Engineer: How does a nanobody grip a site where oily side chains sit among charged ones, on a helical stretch with a loop beside it? Burying the first kind can help, while burying the second without a partner costs energy. The target is O-spanin.

Target sequence: MLCLMMLLTSCASIKVPASLLRDCEIPYLRDGVVTNKDVVDLAIEREFALRQCNVQMEGIRVFVKKHPKMGVDKDS

Starting nanobody: QVKLEESGGGLVQAGGSLRLSCAASERIPSNSFMAWFRQAPGAEREFVAVIQLPVPATYYADSVKGRFTISRDNAKVTVYLQMNNLKREDTAVYFCAVSRNAAYFKRPEYYDYWGQGTQVTVSS

Predicted structure:
Amino acid sequence: MLCLMMLLTSCASIKVPASLLRDCEIPYLRDGVVTNKDVVDLAIEREFALRQCNVQMEGIRVFVKKHPKMGVDKDS
Amino acid sequence: QVKLEESGGGLVQAGGSLRLSCAASERIPSNSFMAWFRQAPGAEREFVAVIQLPVPATYYADSVKGRFTISRDNAKVTVYLQMNNLKREDTAVYFCAVSRNAAYFKRPEYYDYWGQGTQVTVSS
């Protein structure tokens, strides 16, 4: 009986790192005259933004794997 | 707070080579952009090269493509810029920069941390 009260005082919750939940950036063309080079540069910027977003997604997968009770919702 | 320190600049003859280093005060997150910019007197900072981790992806300004190579050490605290076949127009102060959340790798206003700069002077 004496130990039960002490066990209830140390409950910890699982907290998801905020860096894993940050919105992914979407580059846009600037205002004004648009050249072909501006479009090519935007495509490259979007590729790098997508790479950064995929790194974040992999971080989420690793986090979920380390906390097996979270699981993945297969019905979504 | 990340602190960046460039080194390796100096005076070199045209056609020569230099290797710039940028040491970070702490490990850089794997999804960060690490880049080099340069600024000639009276000009705005100009994009030179970027590297993104963990699978290395690199991109170079047209003016340096084929001559410059960006790389990093295995510890992810130092970034390098190998500069070959240097030309007079490469004369500038070279800055190392890090962005942790920006997608606009060519735009200096999107970089959170900057080094002090190192002078590169290419003589004839």

Analyst: Every structure and outcome here is a computational prediction, and none comes from an assay. Numbering runs sequentially along each chain, without an antibody scheme. The starting design, our current lead, has no reliable pose, so its contacts are unknown.

Engineer: The first round changes the binder's glutamine 52 to tryptophan in CDR2 and arginine 100 to glutamine in CDR3. Is that a stronger or weaker candidate?

Analyst: Neither; predicted binding is equivalent. Adding an aromatic ring and removing a positive charge leaves the placement uncertain, and both edits are dropped.

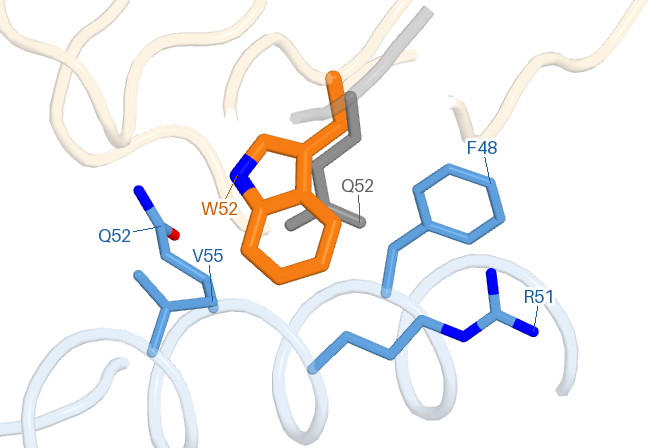
Glutamine 52 to tryptophan near target Phe48, Arg51, Gln52 and Val55, with the old side chain gray, the new one orange and target residues blue, as in all close-ups. Dashes in these pictures mark polar contacts in a single prediction; a bond that most other predictions lack is treated as absent in the text.

Engineer: Next come glutamine 52 to arginine and threonine 58 to leucine in CDR2, with phenylalanine 105 to tyrosine in CDR3. My colleague expects poorer binding than the current lead's. Do you?

Analyst: Yes, it is predicted to bind more poorly. Neither design has a dependable pose, so contacts cannot explain why.

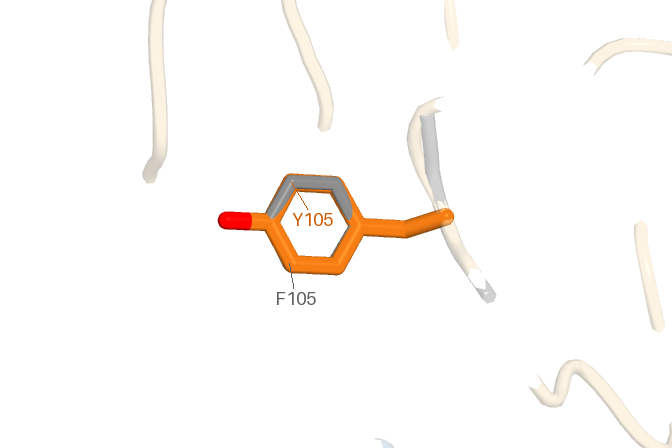
Phenylalanine 105 to tyrosine, with no target residue close enough to draw.

Engineer: Take leucine 53 to isoleucine in CDR2 and tyrosine 104 to phenylalanine in CDR3. True or false: this binds less tightly than the current lead.

Analyst: False; computed binding is roughly equal. One edit moves a branch and the other removes a hydroxyl, but no clear pose emerges. Neither is kept.

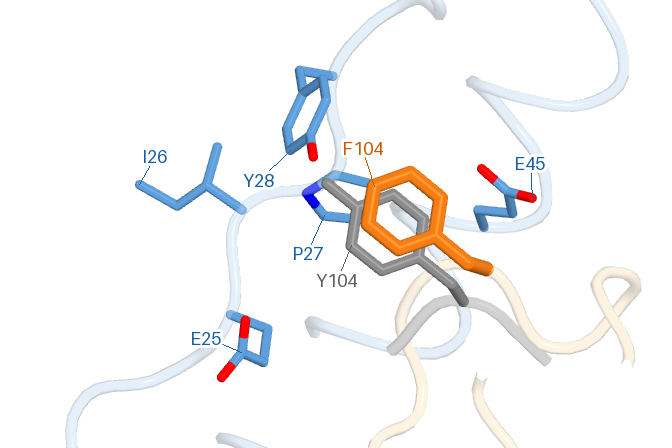
Tyrosine 104 to phenylalanine, with target residues Glu25 through Tyr28 and Glu45.

Engineer: Would glutamine 52 to glycine alone make a stronger or weaker candidate?

Analyst: About the same, by prediction. Removing the side chain leaves the binder without a settled position, and the current lead stays.

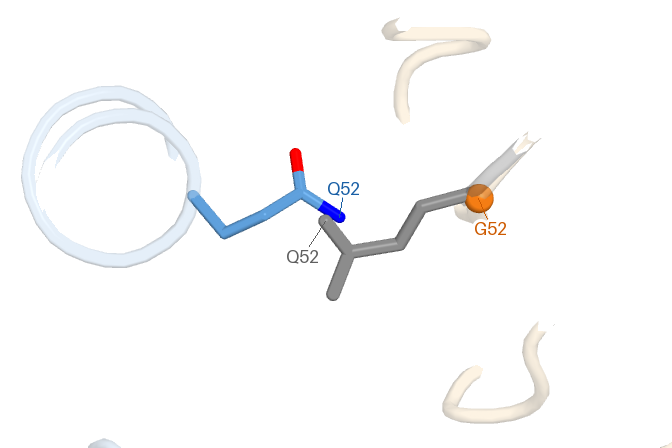
The binder's glutamine 52 to glycine, with the target's Gln52.

Engineer: Now alanine 57 to threonine in CDR2, with tyrosine 104 to phenylalanine. Is my colleague right to expect poorer binding?

Analyst: Yes, the model puts it below the current lead. With two edits and no trustworthy contacts, the cause is unresolved.

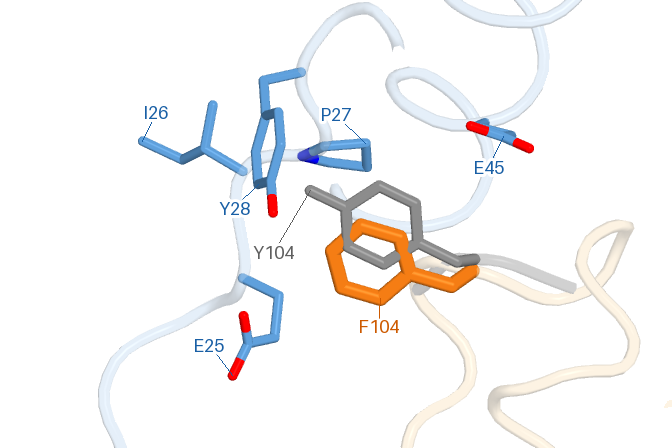
Tyrosine 104 to phenylalanine, with target residues Glu25 through Tyr28 and Glu45.

Engineer: Consider tyrosine 59 to arginine in CDR2, with alanine 102 to phenylalanine and tyrosine 104 to phenylalanine in CDR3. True or false: binding is less tight.

Analyst: True, it is expected to bind less tightly. The placement is still uncertain, so no contact accounts for the loss.

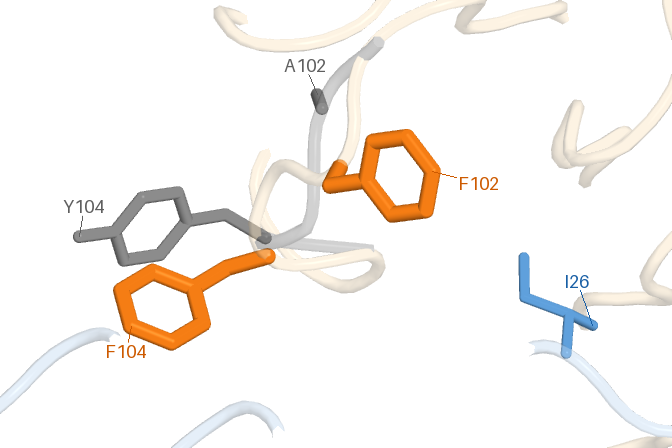
Tyrosine 104 to phenylalanine and alanine 102 to phenylalanine, with target Ile26.

Engineer: What about glutamine 52 to asparagine with alanine 57 to leucine? Stronger or weaker?

Analyst: Stronger, the prediction says, and this becomes the current lead. A credible pose appears. The binder's Asn52 hydrogen-bonds to the target's Gln52, while its Leu57 rests against target Phe48, Arg51, Gln52 and Val55. Leucine plausibly covers nonpolar helix surface that alanine cannot reach, including the hydrocarbon stems of polar side chains. The edits arrive together, so they share the credit.

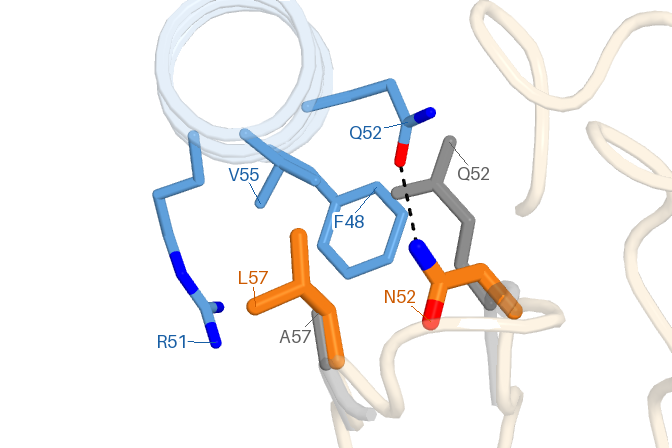
Alanine 57 to leucine and glutamine 52 to asparagine, with target Phe48, Arg51, Gln52 and Val55.

Engineer: On that design, try tyrosine 104 to arginine and phenylalanine 105 to methionine. The binder's Tyr104 lies against target Pro27 and hydrogen-bonds to the backbone of Tyr28; its Phe105 touches target Ile44, Glu45 and Phe48. Is my colleague right that binding suffers?

Analyst: Yes, predicted binding is far weaker, and the pose becomes unreliable. Two flexible chains probably replace the flat rings poorly, though their effects cannot be separated.

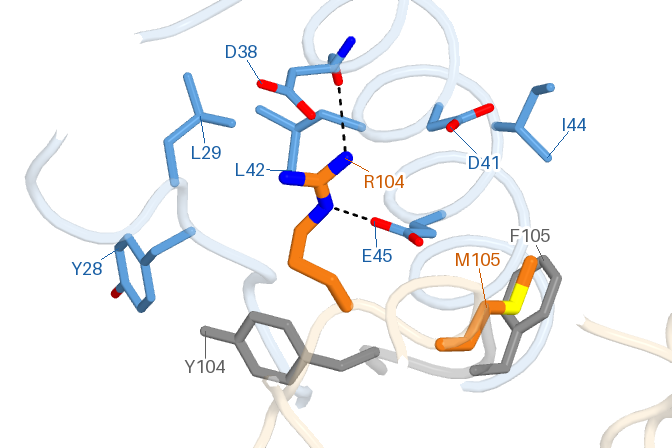
Tyrosine 104 to arginine and phenylalanine 105 to methionine, with target residues including Tyr28, Asp41, Ile44 and Glu45.

Engineer: Then tyrosine 104 to threonine alone, at that same contact with the target's loop. True or false: it binds less tightly than the current lead.

Analyst: True, much less tightly in the model, with no dependable pose. Threonine keeps a hydroxyl, but is probably too short to both cover target Pro27 and reach the Tyr28 backbone.

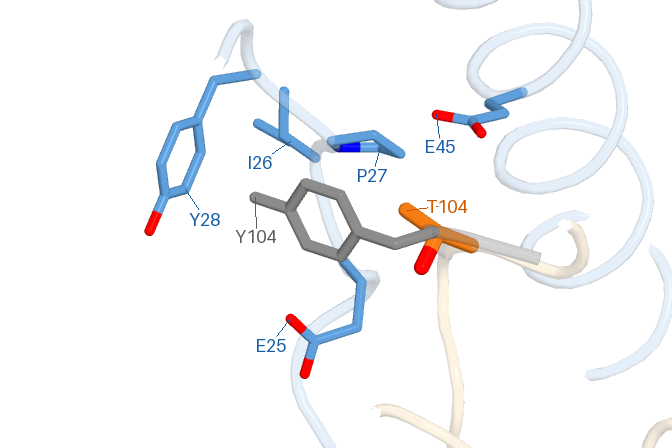
Tyrosine 104 to threonine, with target residues Glu25 through Tyr28 and Glu45.

Engineer: And tyrosine 104 to tryptophan, putting a larger ring at that spot? Stronger or weaker?

Analyst: Far weaker, as computed, and again the pose is lost. Tryptophan is aromatic and can donate a hydrogen bond, but its shape and donor position differ. Together with threonine, it suggests that this spot needs tyrosine's particular geometry.

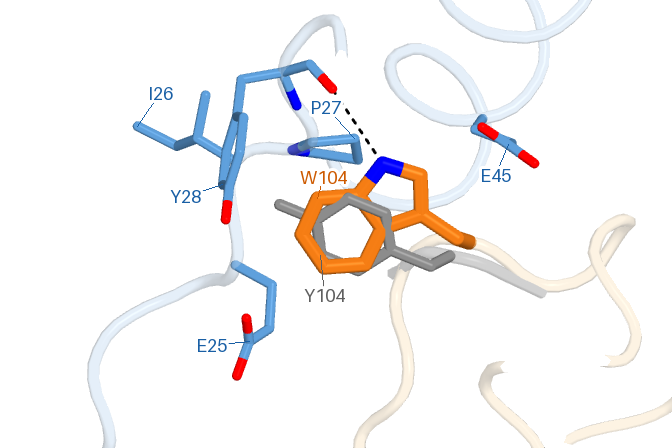
Tyrosine 104 to tryptophan, with target residues Glu25 through Tyr28 and Glu45.

Engineer: Next are asparagine 31 to aspartate in CDR1, tyrosine 59 to glycine and tyrosine 104 to phenylalanine. Besides the Tyr104 contacts, binder Asn31 touches target Arg22, and binder Tyr59 covers target Ile44 and Phe48. My colleague expects poorer binding. Do you agree?

Analyst: Yes, the predicted drop is large, and no reliable pose remains. Losing a ring over the helix or the hydroxyl at the loop could each matter, as could the added charge. This round isolates none of them.

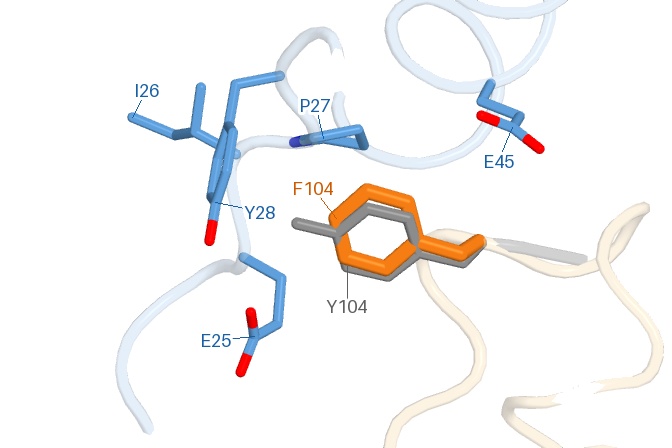
Tyrosine 104 to phenylalanine, with target residues Glu25 through Tyr28 and Glu45.

Engineer: Take tyrosine 104 to glycine with glutamate 109 to glycine. The tyrosine meets the target's loop, while binder Glu109 in CDR3 has no consistent contact. True or false: this binds less tightly.

Analyst: True, far less tightly by prediction, and the placement is uncertain. Losing tyrosine is the likely cause, although two glycines may also loosen CDR3.

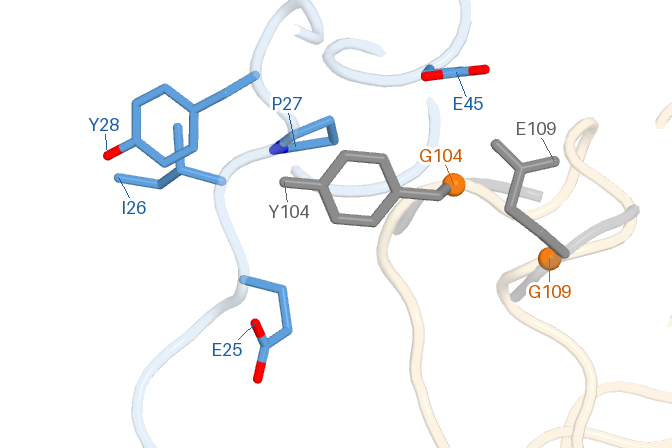
Tyrosine 104 to glycine and glutamate 109 to glycine, with target residues Glu25 through Tyr28 and Glu45.

Engineer: Now alanine 102 to serine. The binder's Ala102 makes no lasting contact with the target. Stronger or weaker?

Analyst: Stronger, according to the model, and it becomes the current lead. Ser102 just grazes target Glu25. A small hydroxyl may suit that acidic neighbour better than a methyl does, though so light a contact only partly explains the gain.

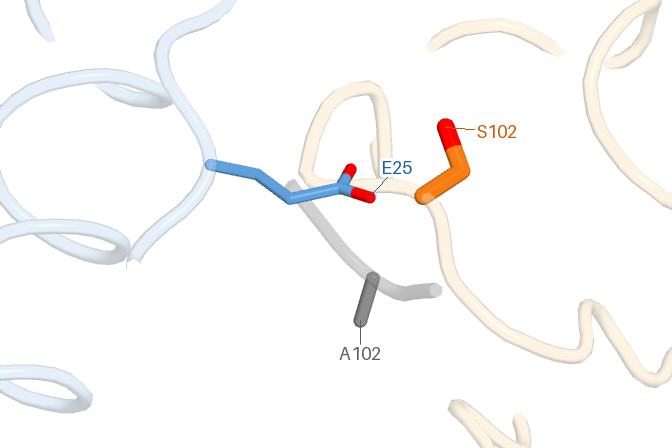
Alanine 102 to serine, with target Glu25.

Engineer: Consider asparagine 101 to threonine, tyrosine 104 to glycine and lysine 106 to leucine, all in CDR3. Binder Asn101 brushes target Glu25, and Tyr104 now rests on both Pro27 and Tyr28, keeping its hydrogen bond. Binder Lys106 lies against target Asp41 and Glu45, with a salt bridge to the first and a backbone hydrogen bond to the second. Is my colleague right to expect poorer binding?

Analyst: Yes, far poorer in the prediction, although a pose survives. Thr101 has no steady contact, Gly104 only skims target Glu45, and Leu106 touches Asp41 and Ile44. The binder's Arg107 leaves the target's Tyr28 backbone and Glu45 for salt bridges with Asp38 and Asp41, and binder Tyr110 hydrogen-bonds to target Arg30. These new bonds apparently cannot compensate. The missing tyrosine is my main suspect, given the single edits there.

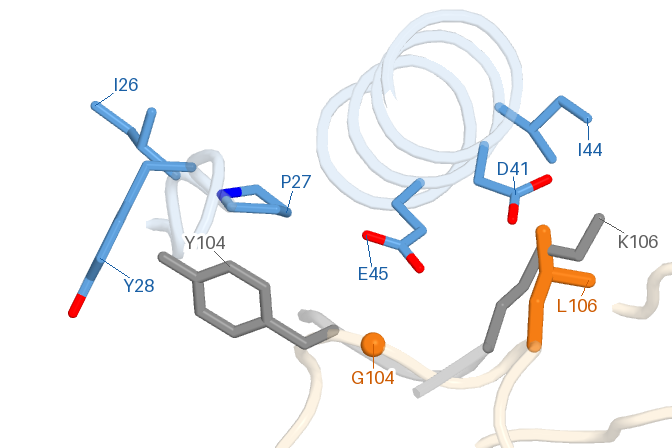
Lysine 106 to leucine and tyrosine 104 to glycine, with target residues including Pro27, Tyr28, Asp41, Ile44 and Glu45.

Engineer: Try leucine 57 to asparagine and tyrosine 59 to lysine. Binder Leu57 currently touches target Phe48, Arg51 and Gln52, and Tyr59 touches Ile44 and Phe48. True or false: binding is less tight.

Analyst: True; modelled binding falls sharply and the pose is no longer credible. Together the edits put an amide and a charge where the helix is oily, probably a poor exchange for the lost packing.

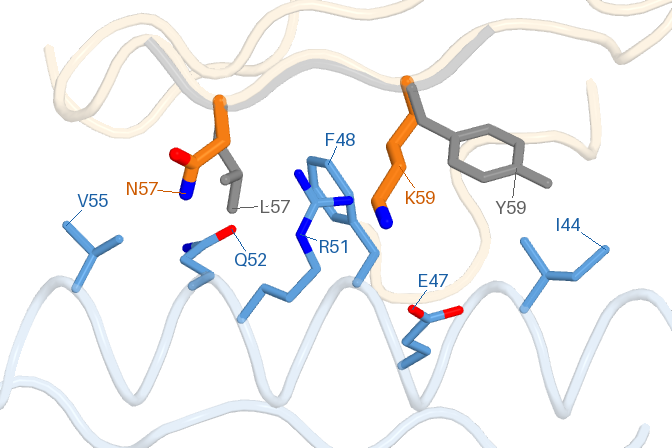
Leucine 57 to asparagine and tyrosine 59 to lysine, with target residues including Ile44, Phe48, Arg51 and Gln52.

Engineer: What of asparagine 31 to threonine, leucine 57 to valine and tyrosine 104 to glycine? The old residues meet target Arg22, the helix around Phe48, and Pro27 with Tyr28, respectively. Stronger or weaker?

Analyst: Predicted to be much weaker, with no reliable pose. Losing tyrosine could suffice, so this says little about threonine or the shorter valine.

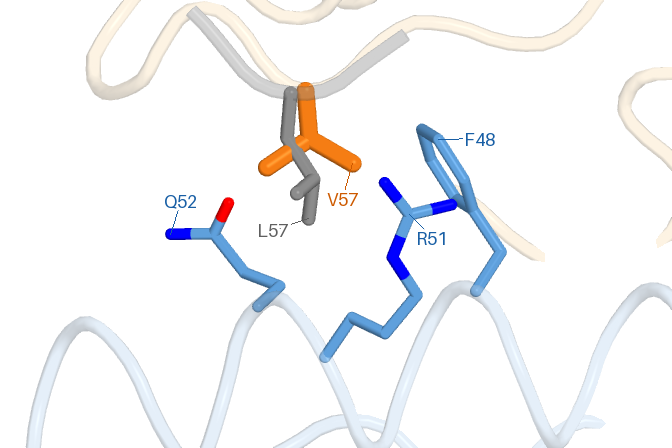
Leucine 57 to valine, with target Phe48, Arg51 and Gln52.

Engineer: Now asparagine 101 to serine, lysine 106 to leucine and aspartate 112 to glutamine. Binder Asn101 brushes target Glu25, Lys106 holds Asp41 and Glu45, and Asp112 in CDR3 has no regular contact. Is my colleague right that this binds more poorly than the current lead?

Analyst: No, it is predicted to bind more strongly, and all three edits are kept. Ser101 still brushes target Glu25, and Gln112 has no regular contact either. Leu106 gives up the salt bridge but touches Asp41, Ile44 and Glu45, keeping the backbone hydrogen bond to Glu45. Binder Tyr104 stops packing against target Tyr28. Covering Ile44 may be worth more than an exposed ion pair, but leucine is never tested alone, and it also appears in a much weaker variant lacking Tyr104.

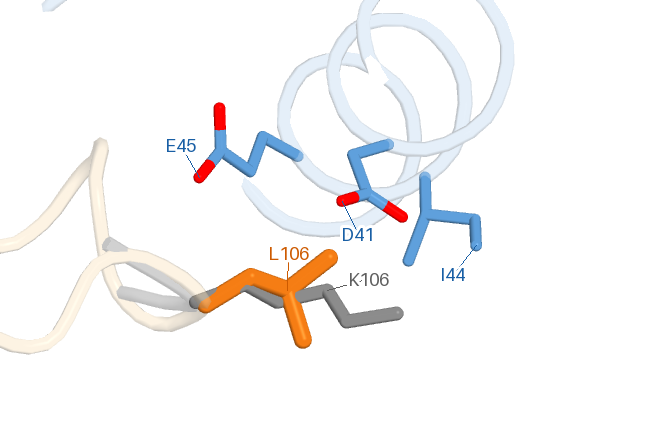
Lysine 106 to leucine, with target Asp41, Ile44 and Glu45.

Engineer: Which design is best overall?

Analyst: That one, carrying Asn52, Leu57, Ser101, Ser102, Leu106 and Gln112. It is predicted to bind far better than the start, with moderate confidence in its interface.

Final sequence: QVKLEESGGGLVQAGGSLRLSCAASERIPSNSFMAWFRQAPGAEREFVAVINLPVPLTYYADSVKGRFTISRDNAKVTVYLQMNNLKREDTAVYFCAVSRSSAYFLRPEYYQYWGQGTQVTVSS

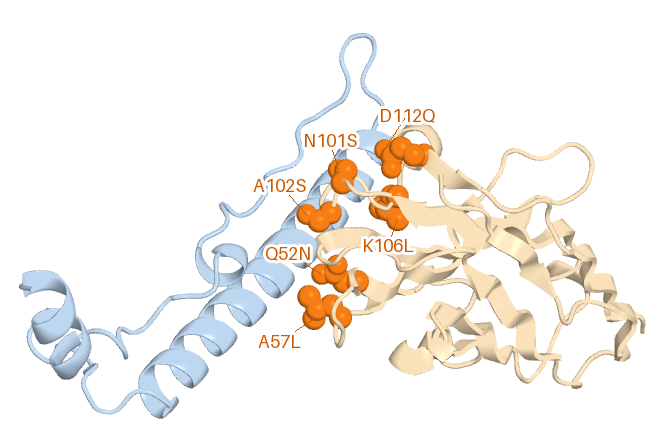
The whole final complex, with the target pale blue, the binder pale orange and side chains that differ from the start as orange spheres.

Engineer: So what does this target want from a binder?

Analyst: The predictions favor nonpolar cover for the helix and well-placed hydrogen bonds at the loop. The binder's Phe33, Leu57, Tyr59 and Phe105 surround target Phe48, while Tyr59 and Leu106 cover Ile44. Binder Asn52 rests against target Gln52, and the Thr58 backbone hydrogen-bonds to Arg51.

At the loop, the best-supported requirement is binder Tyr104, lying on target Pro27 and bonding to the Tyr28 backbone. Small residues fit beside it: in the final design, Ser102 hydrogen-bonds to target Glu25, and Ala103 touches Glu25 and Pro27. Binder Arg107 links the two regions, bonding to the Tyr28 backbone and forming a salt bridge with Glu45.

The predictions argue against replacing Tyr104, even with a larger ring, and against making positions 57 and 59 polar or charged together. They also suggest that extra salt bridges are no substitute for that close fit.